# Antibody mutations at the surface of a YCII-related domain

The target was a YCII-related domain-containing protein from Enterobacterales. The site spanned helices, strands and loops, combining a largely hydrophobic patch with a charged strand surface.

Target sequence: MLHAITLEYAGTKHELEKYIDAHKKWLAENIKQGRVVFAGPLEDGTGGFILAHGTESAAVVEMLSDDPFVHQGLVRVEIKTIEPAICSGHFYAGWAGEAKSL

Starting antibody Fv: VH: QVQLVQSGAEVKKPGASVKVSCKASGYTFDLNYIEWVRQAPRQGLEWMGEIFPLSALTRLNQKFKDRVTMTRDTSTSTVYMELSSLRSEDTAVYYCARPDTEYALLYWGQGTLVTVSS VL: DIVMTQTPLSLSVTPGQPASISCRSSQSVSSAIRPNKLYWYLHKPGQPPQLLIYEISNRASGVPDRFSGSGSGTDFTLKISRVEAEDVGVYYCMQALQLPLTFGGGTKVEIK

Predicted complex (target, then binder):
């Protein structure tokens, strides 16, 4: 399963700046552990996006509970869970589930 | 489907307390705020506060800060709003609502009428 | 707190005629990272409030195209191009830029 996570800013810029370094550290650790595929800011500047990999939504909730932005109420979270169906041949097979590679 | 189901109507005397429940289903309870809004007949819609179920973090309207307590039970996906030291002015319909990204208060409970009369 | 001021307090409208509701905020309801946090709701007795317009000008799902929102800065307008019987109720603007969330005083729309 892949989990598309949108983090919409809910705090002020000043409040977010207090936790940005801890948030980035949390992201880096989850990327290294294979729970996060990629993350980046939304182009319109209103928040961030995280693509996570895991078998259960409960694991994603647990991972997010350690995000300083989530814990401090500085973001609103939306999760869409996706069963991969088709993917590029360049997409790592470990994230693709049973998707067809084209 | 997102659903918020509130406890039934209450009749209270001045000075008493009321505790309204809001049971959530159809979404990830822990990661979504619940807002509380009331409507008194002559005062329109009024935001009372919010709770984040994961941490139980609350943010309360200063108007109600001393009289409102918000709690949750993650095992039943239920939030509670308790209003103490009730006055006749607290007669209102009390709503829980879940915000959505972009949409603000999109999903609403059915409302709970609280009547405060001597 | 951001104060939201609605005018008029009530409208009595002939069916099929337009209606216009004004909302003013005491300060901006938009920031660089949280833009356009202005919303319109319809509240009918016995029902929860219904979202009509989100982020100034976008219609919520299932809302008829006779409803439109506009504005910028501190001045916002909800228009109903042709009022129908089902449109009766109290309309509220709301800002969600900062806590406390604040609503306008409401505009009651009736059919005459």
């Amino acid at each position: 399963m892949l989990h598309a996570i949108t983090l919409e800013y809910a705090g002020t810029k000043h409040e977010l700046e207090k936790y940005i370094d801890a948030h980035k550290k949390w992201l880096a650790e989850n990327i290294k552990q294979g729970r996060v595929v990629f993350a980046g800011p939304l182009e319109d500047g209103t928040g961030g996006f995280i693509l996570a990999h895991g078998t259960e939504s409960a694991a994603v909730v647990e991972m997010l509970s350690d995000d300083p932005f989530v814990h401090q109420g500085l973001v609103r979270v939306e999760i869409k869970t996706i069963e991969p169906a088709i993917c590029s041949g360049h997409f790592y097979a470990g994230w693709a589930g049973e998707a067809k590679s084209l | 489907q997102v659903q918020l189901v509130q406890s039934g109507a209450e009749v209270k005397k001045p000075g008493a307390s009321v505790k309204v429940s809001c049971k959530a289903s159809g979404y990830t309870f822990d990661l979504n705020y619940i807002e509380w809004v009331r409507q008194a007949p002559r005062q329109g819609l009024e935001w009372m506060g919010e709770i984040f179920p994961l941490s139980a973090l609350t943010r309360l309207n200063q108007k109600f800060k001393d009289r409102v307590t918000m709690t949750r039970d993650t095992s039943t996906s239920t939030v509670y709003m308790e209003l103490s030291s009730l006055r006749s002015e607290d007669t209102a319909v009390y709503y829980c609502a879940r915000p959505d990204t972009e949409y603000a208060l999109l999903y609403w409970g059915q409302g709970t009428l609280v009547t405060v009369s001597s | 707190d951001i104060v939201m001021t609605q005018t008029p307090l009530s409208l009595s409208v002939t069916p099929g005629q337009p209606a216009s509701i004004s909302c003013r905020s005491s300060q901006s309801v938009s920031s660089a990272i949280r833009p356009n946090k202005l919303y319109w709701y319809l509240h009918k007795p016995g029902q929860p409030p219904q979202l009509l317009i989100y982020e100034i000008s976008n219609r919520a799902s299932g809302v008829p195209d006779r409803f439109s929102g506009s504005g910028s800065g501190t001045d916002f307008t909800l228009k109903i191009s042709r009022v129908e019987a089902e449109d009766v109720g109290v309309y509220y603007c709301m800002q969600a830029l900062q806590l406390p969330l604040t609503f306008g005083g409401g505009t009651k729309v009736e059919i005459k």

All structures and binding effects described here were computed, and experiments would be needed to confirm them. Numbering is sequential along each chain, and residues without a heavy-chain or light-chain label belong to the target.

In the starting model, CDR-H1 and CDR-H2 lay along the region from Val61 to Gly73. CDR-H3 faced the strands carrying Glu8, Arg76 and Glu78, while CDR-L1 reached Tyr9, Ala10, Lys13 and Thr46.

## Step 1. Heavy-chain Ser55

Mutating heavy-chain serine 55 to asparagine raised computed binding. In CDR-H2, serine had only grazed target His71, whereas the longer amide hydrogen-bonded to its backbone. That added reach probably explained the gain, although heavy-chain Tyr33 lost its bond to the Gly73 backbone. The mutation was kept.

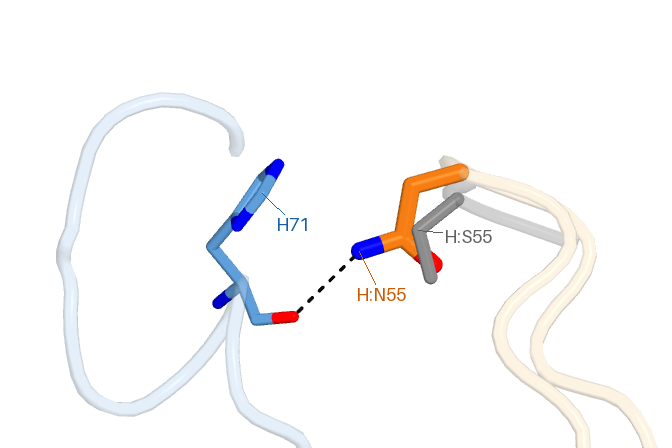
Heavy-chain serine 55 to asparagine beside target His71, with the old side chain gray, the new one orange and target residues blue. Only one of the repeated predictions is pictured each time, with dashes for its possible hydrogen bonds; the text follows the consensus of the predictions, so the two can differ.

## Step 2. Light-chain Arg34

With light-chain arginine 34 changed to phenylalanine, computed binding went down sharply. This CDR-L1 arginine had rested against Tyr9 and Ala10 and hydrogen-bonded to the Tyr9 backbone. A phenyl ring cannot donate such a bond, but the variant could not be placed reliably on the target, leaving the cause uncertain. Arginine stayed.

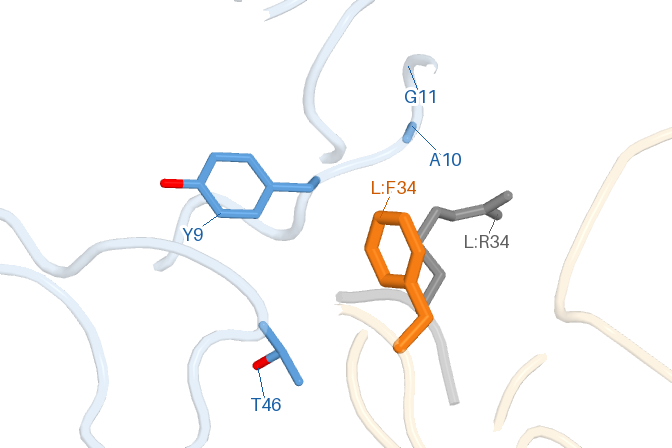
Light-chain arginine 34 to phenylalanine, with target Tyr9, Ala10, Gly11 and Thr46.

## Step 3. Light-chain Arg34

Light-chain arginine 34 to leucine sent computed binding far below the best design so far and was discarded. Again, no dependable model of the complex emerged. Since an aliphatic side chain also fared badly, the missing polar, charged tip seemed a likelier cause than aromatic bulk.

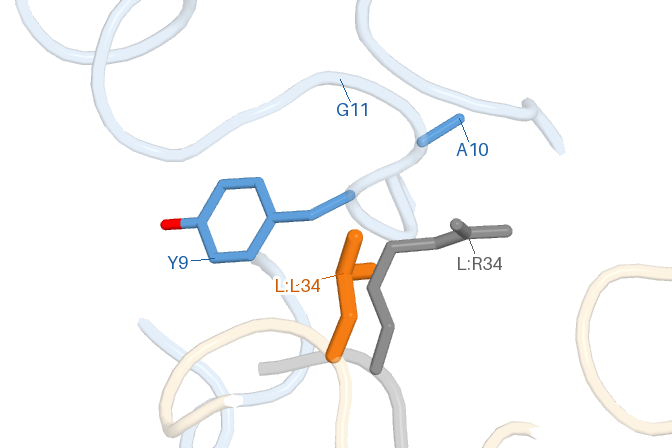
Light-chain arginine 34 to leucine, with target Tyr9, Ala10 and Gly11.

## Step 4. Heavy-chain Tyr33

Heavy-chain tyrosine 33 to phenylalanine brought a large rise in computed binding and was carried forward. The CDR-H1 tyrosine had leaned on Arg76, with no hydrogen bond to the target since step 1. Phenylalanine settled against Gly73 instead, while heavy-chain Thr28 gained contact with Val61 and heavy-chain Leu31 lost Ile79. Removing the hydroxyl may have spared the cost of burying a polar group without a partner.

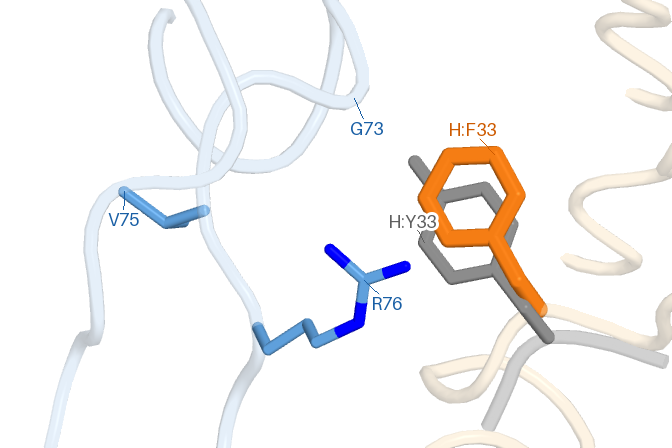
Heavy-chain tyrosine 33 to phenylalanine, with target Gly73, Val75 and Arg76.

## Step 5. Heavy-chain Thr101 and light-chain Ile33

When heavy-chain threonine 101 to asparagine was paired with light-chain isoleucine 33 to proline, computed binding went down. In CDR-H3, asparagine preserved the Glu8 contact and Glu78 hydrogen bond but no longer lay against Arg76. In CDR-L1, proline met Tyr9 and Lys13 as isoleucine had. Heavy-chain Thr28 also lost Val61. Either reduced packing or proline's constraint on the loop could have been responsible, and neither mutation was kept.

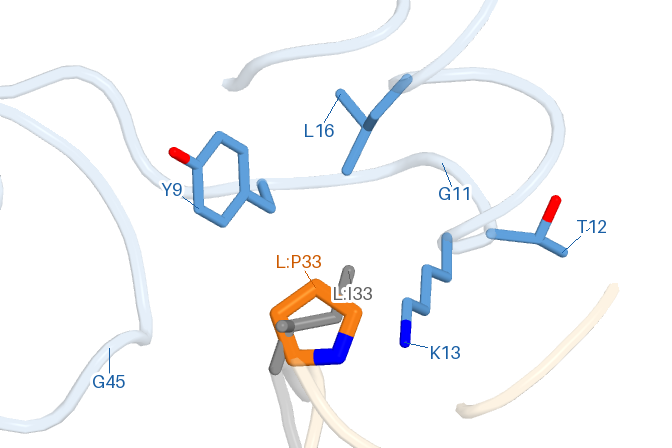
Light-chain isoleucine 33 to proline, with target Tyr9, Gly11, Thr12, Lys13, Leu16 and Gly45.

## Step 6. Heavy-chain Glu102 and Tyr103

Heavy-chain glutamate 102 to serine and heavy-chain tyrosine 103 to serine together moved computed binding up, and both were retained. Heavy-chain Ser102 gave up the bond that glutamate's backbone had made to Glu8. Heavy-chain Ser103 hydrogen-bonded to Arg76, where tyrosine had made no lasting target contact.

Elsewhere, heavy-chain Thr101 gained packing against Glu78, and Glu8 lost both its salt bridge with light-chain Lys37 and its close approach to light-chain Glu55. The new bond and a less negative CDR-H3 beside acidic strands were both plausible benefits, but their shares could not be separated.

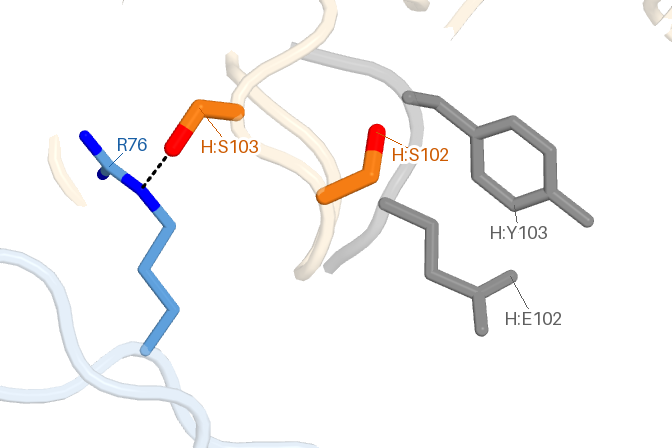
Heavy-chain glutamate 102 to serine and tyrosine 103 to serine near target Arg76, with the old binder overlaid on the new pose.

## Step 7. Light-chain Ile33

Changing light-chain isoleucine 33 to tyrosine left computed binding about level. The ring maintained the contacts with Tyr9 and Lys13 and extended to Leu16 on a target helix. There was evidently room for a larger residue, but the added contact brought no clear benefit, so isoleucine remained.

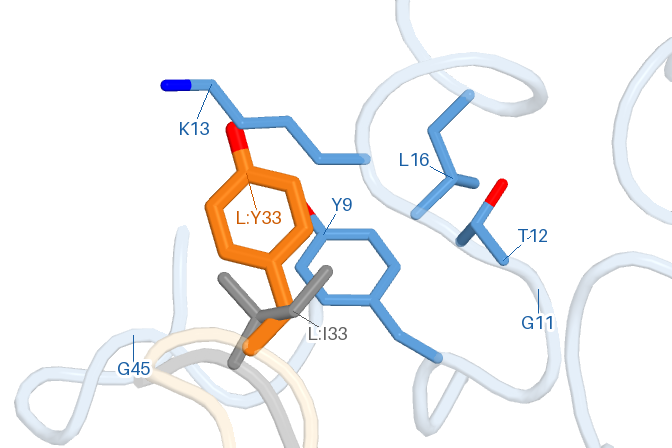
Light-chain isoleucine 33 to tyrosine, with target Tyr9, Gly11, Thr12, Lys13, Leu16 and Gly45.

## Step 8. Light-chain Arg34

Light-chain arginine 34 to phenylalanine, now made on the step 6 design, drove computed binding steeply down. This time the ring could be placed, lying along Tyr9, Ala10, Gly11 and Thr12, and arginine's proximity to the similarly charged Arg76 was gone. However, the Tyr9 backbone bond disappeared, as did the packing of heavy-chain Thr101 against Glu78. Broader surface contact apparently could not replace a polar anchor, and the mutation was dropped.

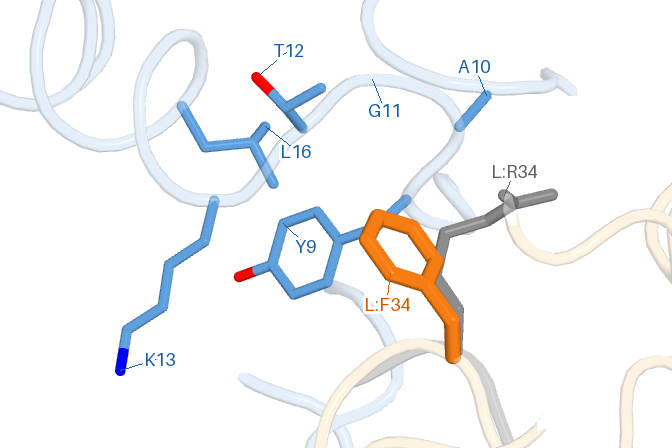
Light-chain arginine 34 to phenylalanine, with target Tyr9 through Lys13 and Leu16.

## Step 9. Heavy-chain Thr101

After heavy-chain threonine 101 was mutated to aspartate, computed binding fell. Threonine had fitted against Glu8, Arg76 and Glu78. Aspartate lost that packing and put a negative charge close to both glutamates, which probably repelled it. The best design so far kept threonine.

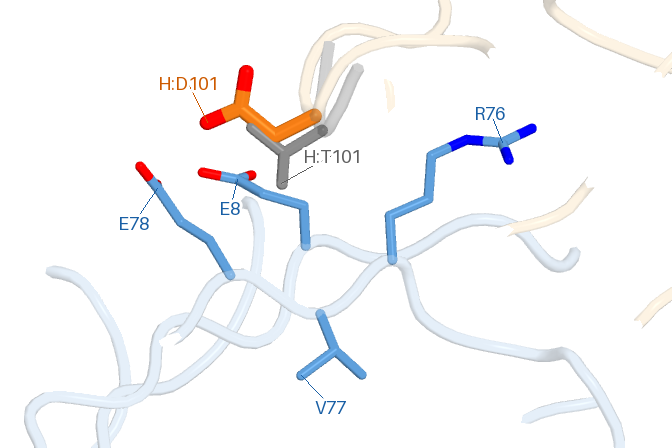
Heavy-chain threonine 101 to aspartate, with target Glu8, Arg76, Val77 and Glu78.

## Step 10. Heavy-chain Leu31

Heavy-chain leucine 31 to tyrosine produced a large drop in computed binding and was set aside. The CDR-H1 leucine had contacted Val61. Tyrosine reached Val61, Leu64 and Val70 and hydrogen-bonded to the Val61 and Ser65 backbones, while heavy-chain Thr28 lost Val61. These contacts did not explain the drop, though fitting a bulky, polar-tipped ring into the patch may have strained the loop.

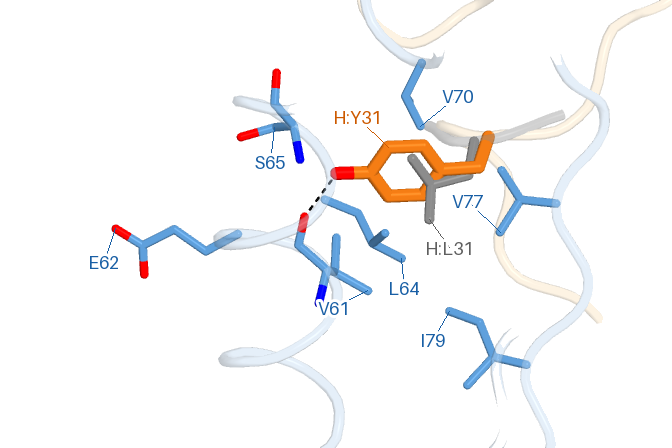
Heavy-chain leucine 31 to tyrosine, with target Val61, Glu62, Leu64, Ser65, Val70, Val77 and Ile79.

## Step 11. Heavy-chain Arg59

Mutating heavy-chain arginine 59 to leucine lowered computed binding. From CDR-H2, arginine had hydrogen-bonded to the backbones of Gln72 and Gly73. The shorter, nonpolar leucine made no persistent target contact, and a new contact between heavy-chain Phe52 and Gly73 seemingly did not compensate. Arginine was retained.

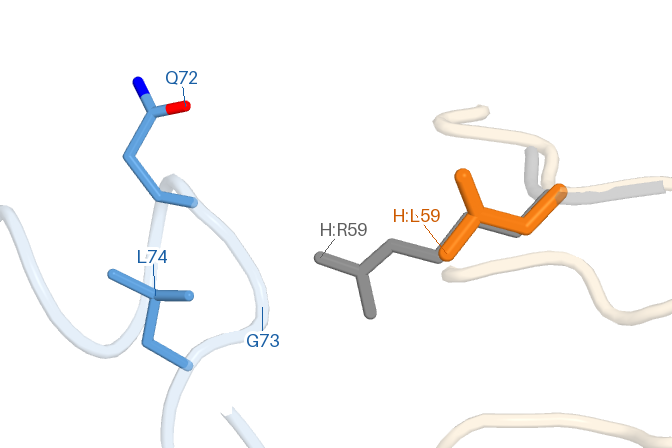
Heavy-chain arginine 59 to leucine, with target Gln72, Gly73 and Leu74.

## Step 12. Heavy-chain Asp30 and Thr101

Heavy-chain aspartate 30 to isoleucine was combined with heavy-chain threonine 101 to leucine, and computed binding went up. Isoleucine reached Val61, whereas aspartate had had no stable target partner. Leucine kept threonine's contacts with Glu8, Arg76 and Glu78 and added Thr6 and Val77. Heavy-chain Phe52 also gained Gly73, although light-chain Glu55 again approached the negative Glu8.

Charged side chains have hydrocarbon stems, which may explain how leucine suited this strand surface. Better nonpolar packing at either position could have produced the gain, and both mutations were carried forward.

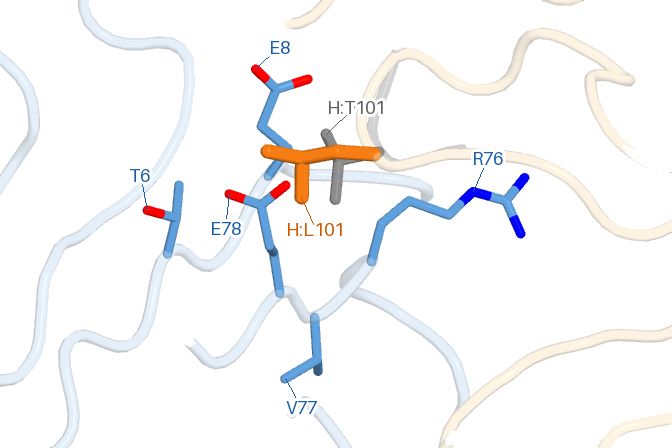
Heavy-chain threonine 101 to leucine, with target Thr6, Glu8, Arg76, Val77 and Glu78.

## Step 13. Heavy-chain Ile30 and light-chain Arg34

With heavy-chain isoleucine 30 to valine and light-chain arginine 34 to lysine, computed binding held roughly steady. The shorter valine only brushed Val61. Lysine still lay against Tyr9 and Ala10, bonded to the backbone of Ala10 instead of Tyr9, and avoided the close approach to Arg76. This suggested that another positive hydrogen-bond donor could serve here, although the mutations might have offset each other. Neither was adopted.

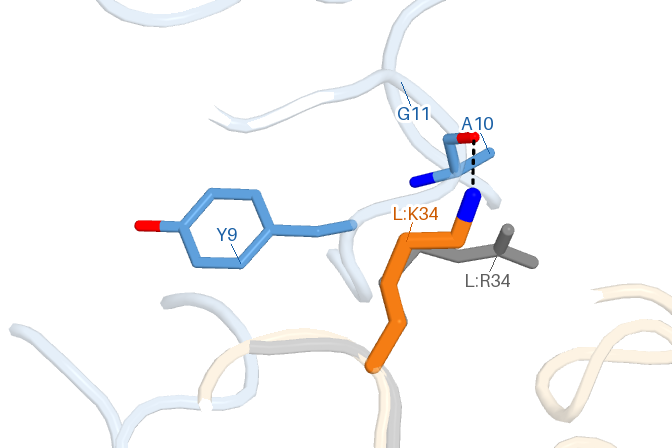
Light-chain arginine 34 to lysine, with target Tyr9, Ala10 and Gly11.

## Step 14. Heavy-chain Leu57

Heavy-chain leucine 57 to methionine made little difference to computed binding. The CDR-H2 leucine had skimmed Gln72 and Gly73. Flexible methionine made fuller contact with Gln72, and heavy-chain Phe52 gained His71. These additions were perhaps too peripheral to matter, and leucine stayed.

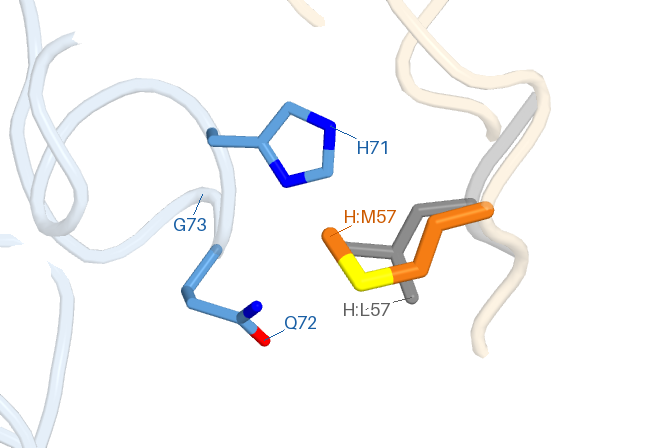
Heavy-chain leucine 57 to methionine, with target His71, Gln72 and Gly73.

## Step 15. Heavy-chain Phe52

On changing heavy-chain phenylalanine 52 to leucine, computed binding hardly moved. The ring had rested on Val70 and Gly73, while leucine made only glancing contact with them and His71. Heavy-chain Asn55 gained a hydrogen bond to His71 and heavy-chain Leu57 closed on Gln72, so CDR-H2 neighbours may have made up the loss. Phenylalanine was kept.

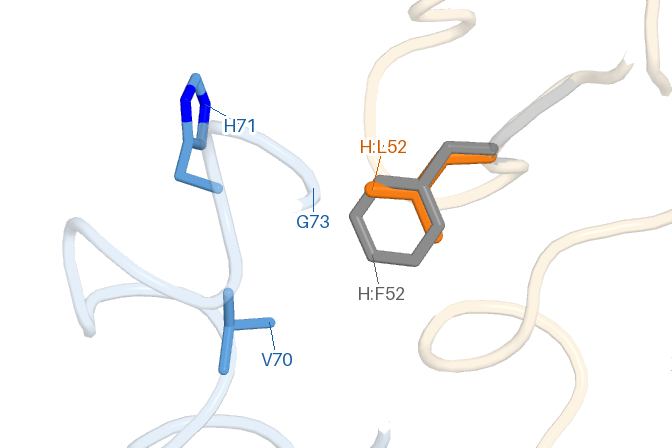
Heavy-chain phenylalanine 52 to leucine, with target Val70, His71 and Gly73.

## Step 16. Light-chain Pro35

Light-chain proline 35 to valine left computed binding essentially unchanged and was not taken forward. Proline had sat against Thr46 in a target loop, which valine scarcely reached. Neither that contact nor proline's rigidity appeared essential in this part of CDR-L1.

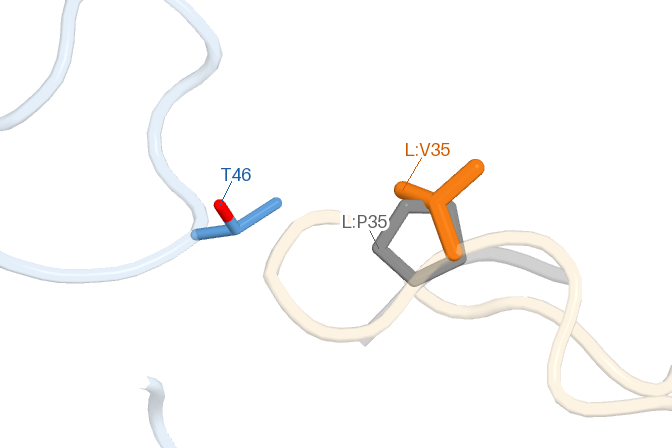
Light-chain proline 35 to valine, with target Thr46.

## Step 17. Heavy-chain Glu35

Shortening heavy-chain glutamate 35 to aspartate gave about the same computed binding as the best design so far. This CDR-H1 glutamate had formed a salt bridge with Arg76 in the starting design, but by now the contact was marginal. Aspartate made no sustained contact, probably at little cost because so little was left to lose. Glutamate remained.

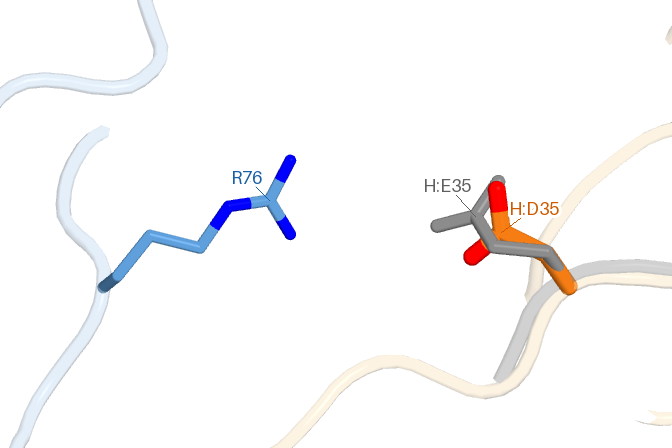
Heavy-chain glutamate 35 to aspartate, with target Arg76.

## The final design

The step 12 design ranked best overall, with computed binding far above the start and a confidently predicted interface. It carried heavy-chain Ile30, Phe33, Asn55, Leu101, Ser102 and Ser103, with the light chain unchanged.

Final sequence: VH: QVQLVQSGAEVKKPGASVKVSCKASGYTFILNFIEWVRQAPRQGLEWMGEIFPLNALTRLNQKFKDRVTMTRDTSTSTVYMELSSLRSEDTAVYYCARPDLSSALLYWGQGTLVTVSS VL: DIVMTQTPLSLSVTPGQPASISCRSSQSVSSAIRPNKLYWYLHKPGQPPQLLIYEISNRASGVPDRFSGSGSGTDFTLKISRVEAEDVGVYYCMQALQLPLTFGGGTKVEIK

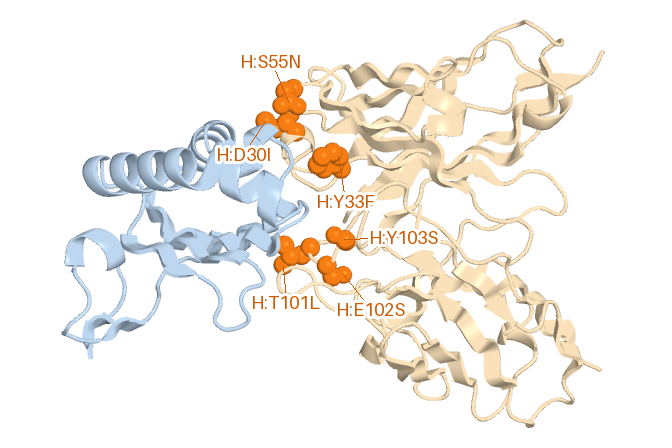
The whole final complex, with the target pale blue, the binder pale orange and side chains that differ from the start as orange spheres.

## What this target wanted from a binder

The predictions favored nonpolar packing supported by hydrogen bonds to the target backbone. Aliphatic heavy-chain Ile30 and Leu31 covered the Val61 and Leu64 patch, and heavy-chain Phe33 met Gly73, clearly outperforming tyrosine. Polar side chains with enough reach were preferred at heavy-chain Asn55 and Arg59, along the backbone from His71 to Gly73. Light-chain position 34 called for a long, positive donor beside Tyr9 and Ala10, with lysine a possible substitute for arginine.

On the charged strands, the models favored heavy-chain Leu101 with small, neutral heavy-chain Ser102 and Ser103, the last bonding to Arg76. These residues, like heavy-chain Ile30, arrived in paired mutations, so their individual value remained unresolved.

The changes to avoid, by these predictions, were hydrophobic replacements for light-chain Arg34 or heavy-chain Arg59, an acid at heavy-chain position 101, and tyrosine at heavy-chain position 31. The single mutations tried at heavy-chain positions 35, 52 and 57 and light-chain positions 33 and 35 were tolerated without gain. Added contact alone was a poor guide to higher computed binding.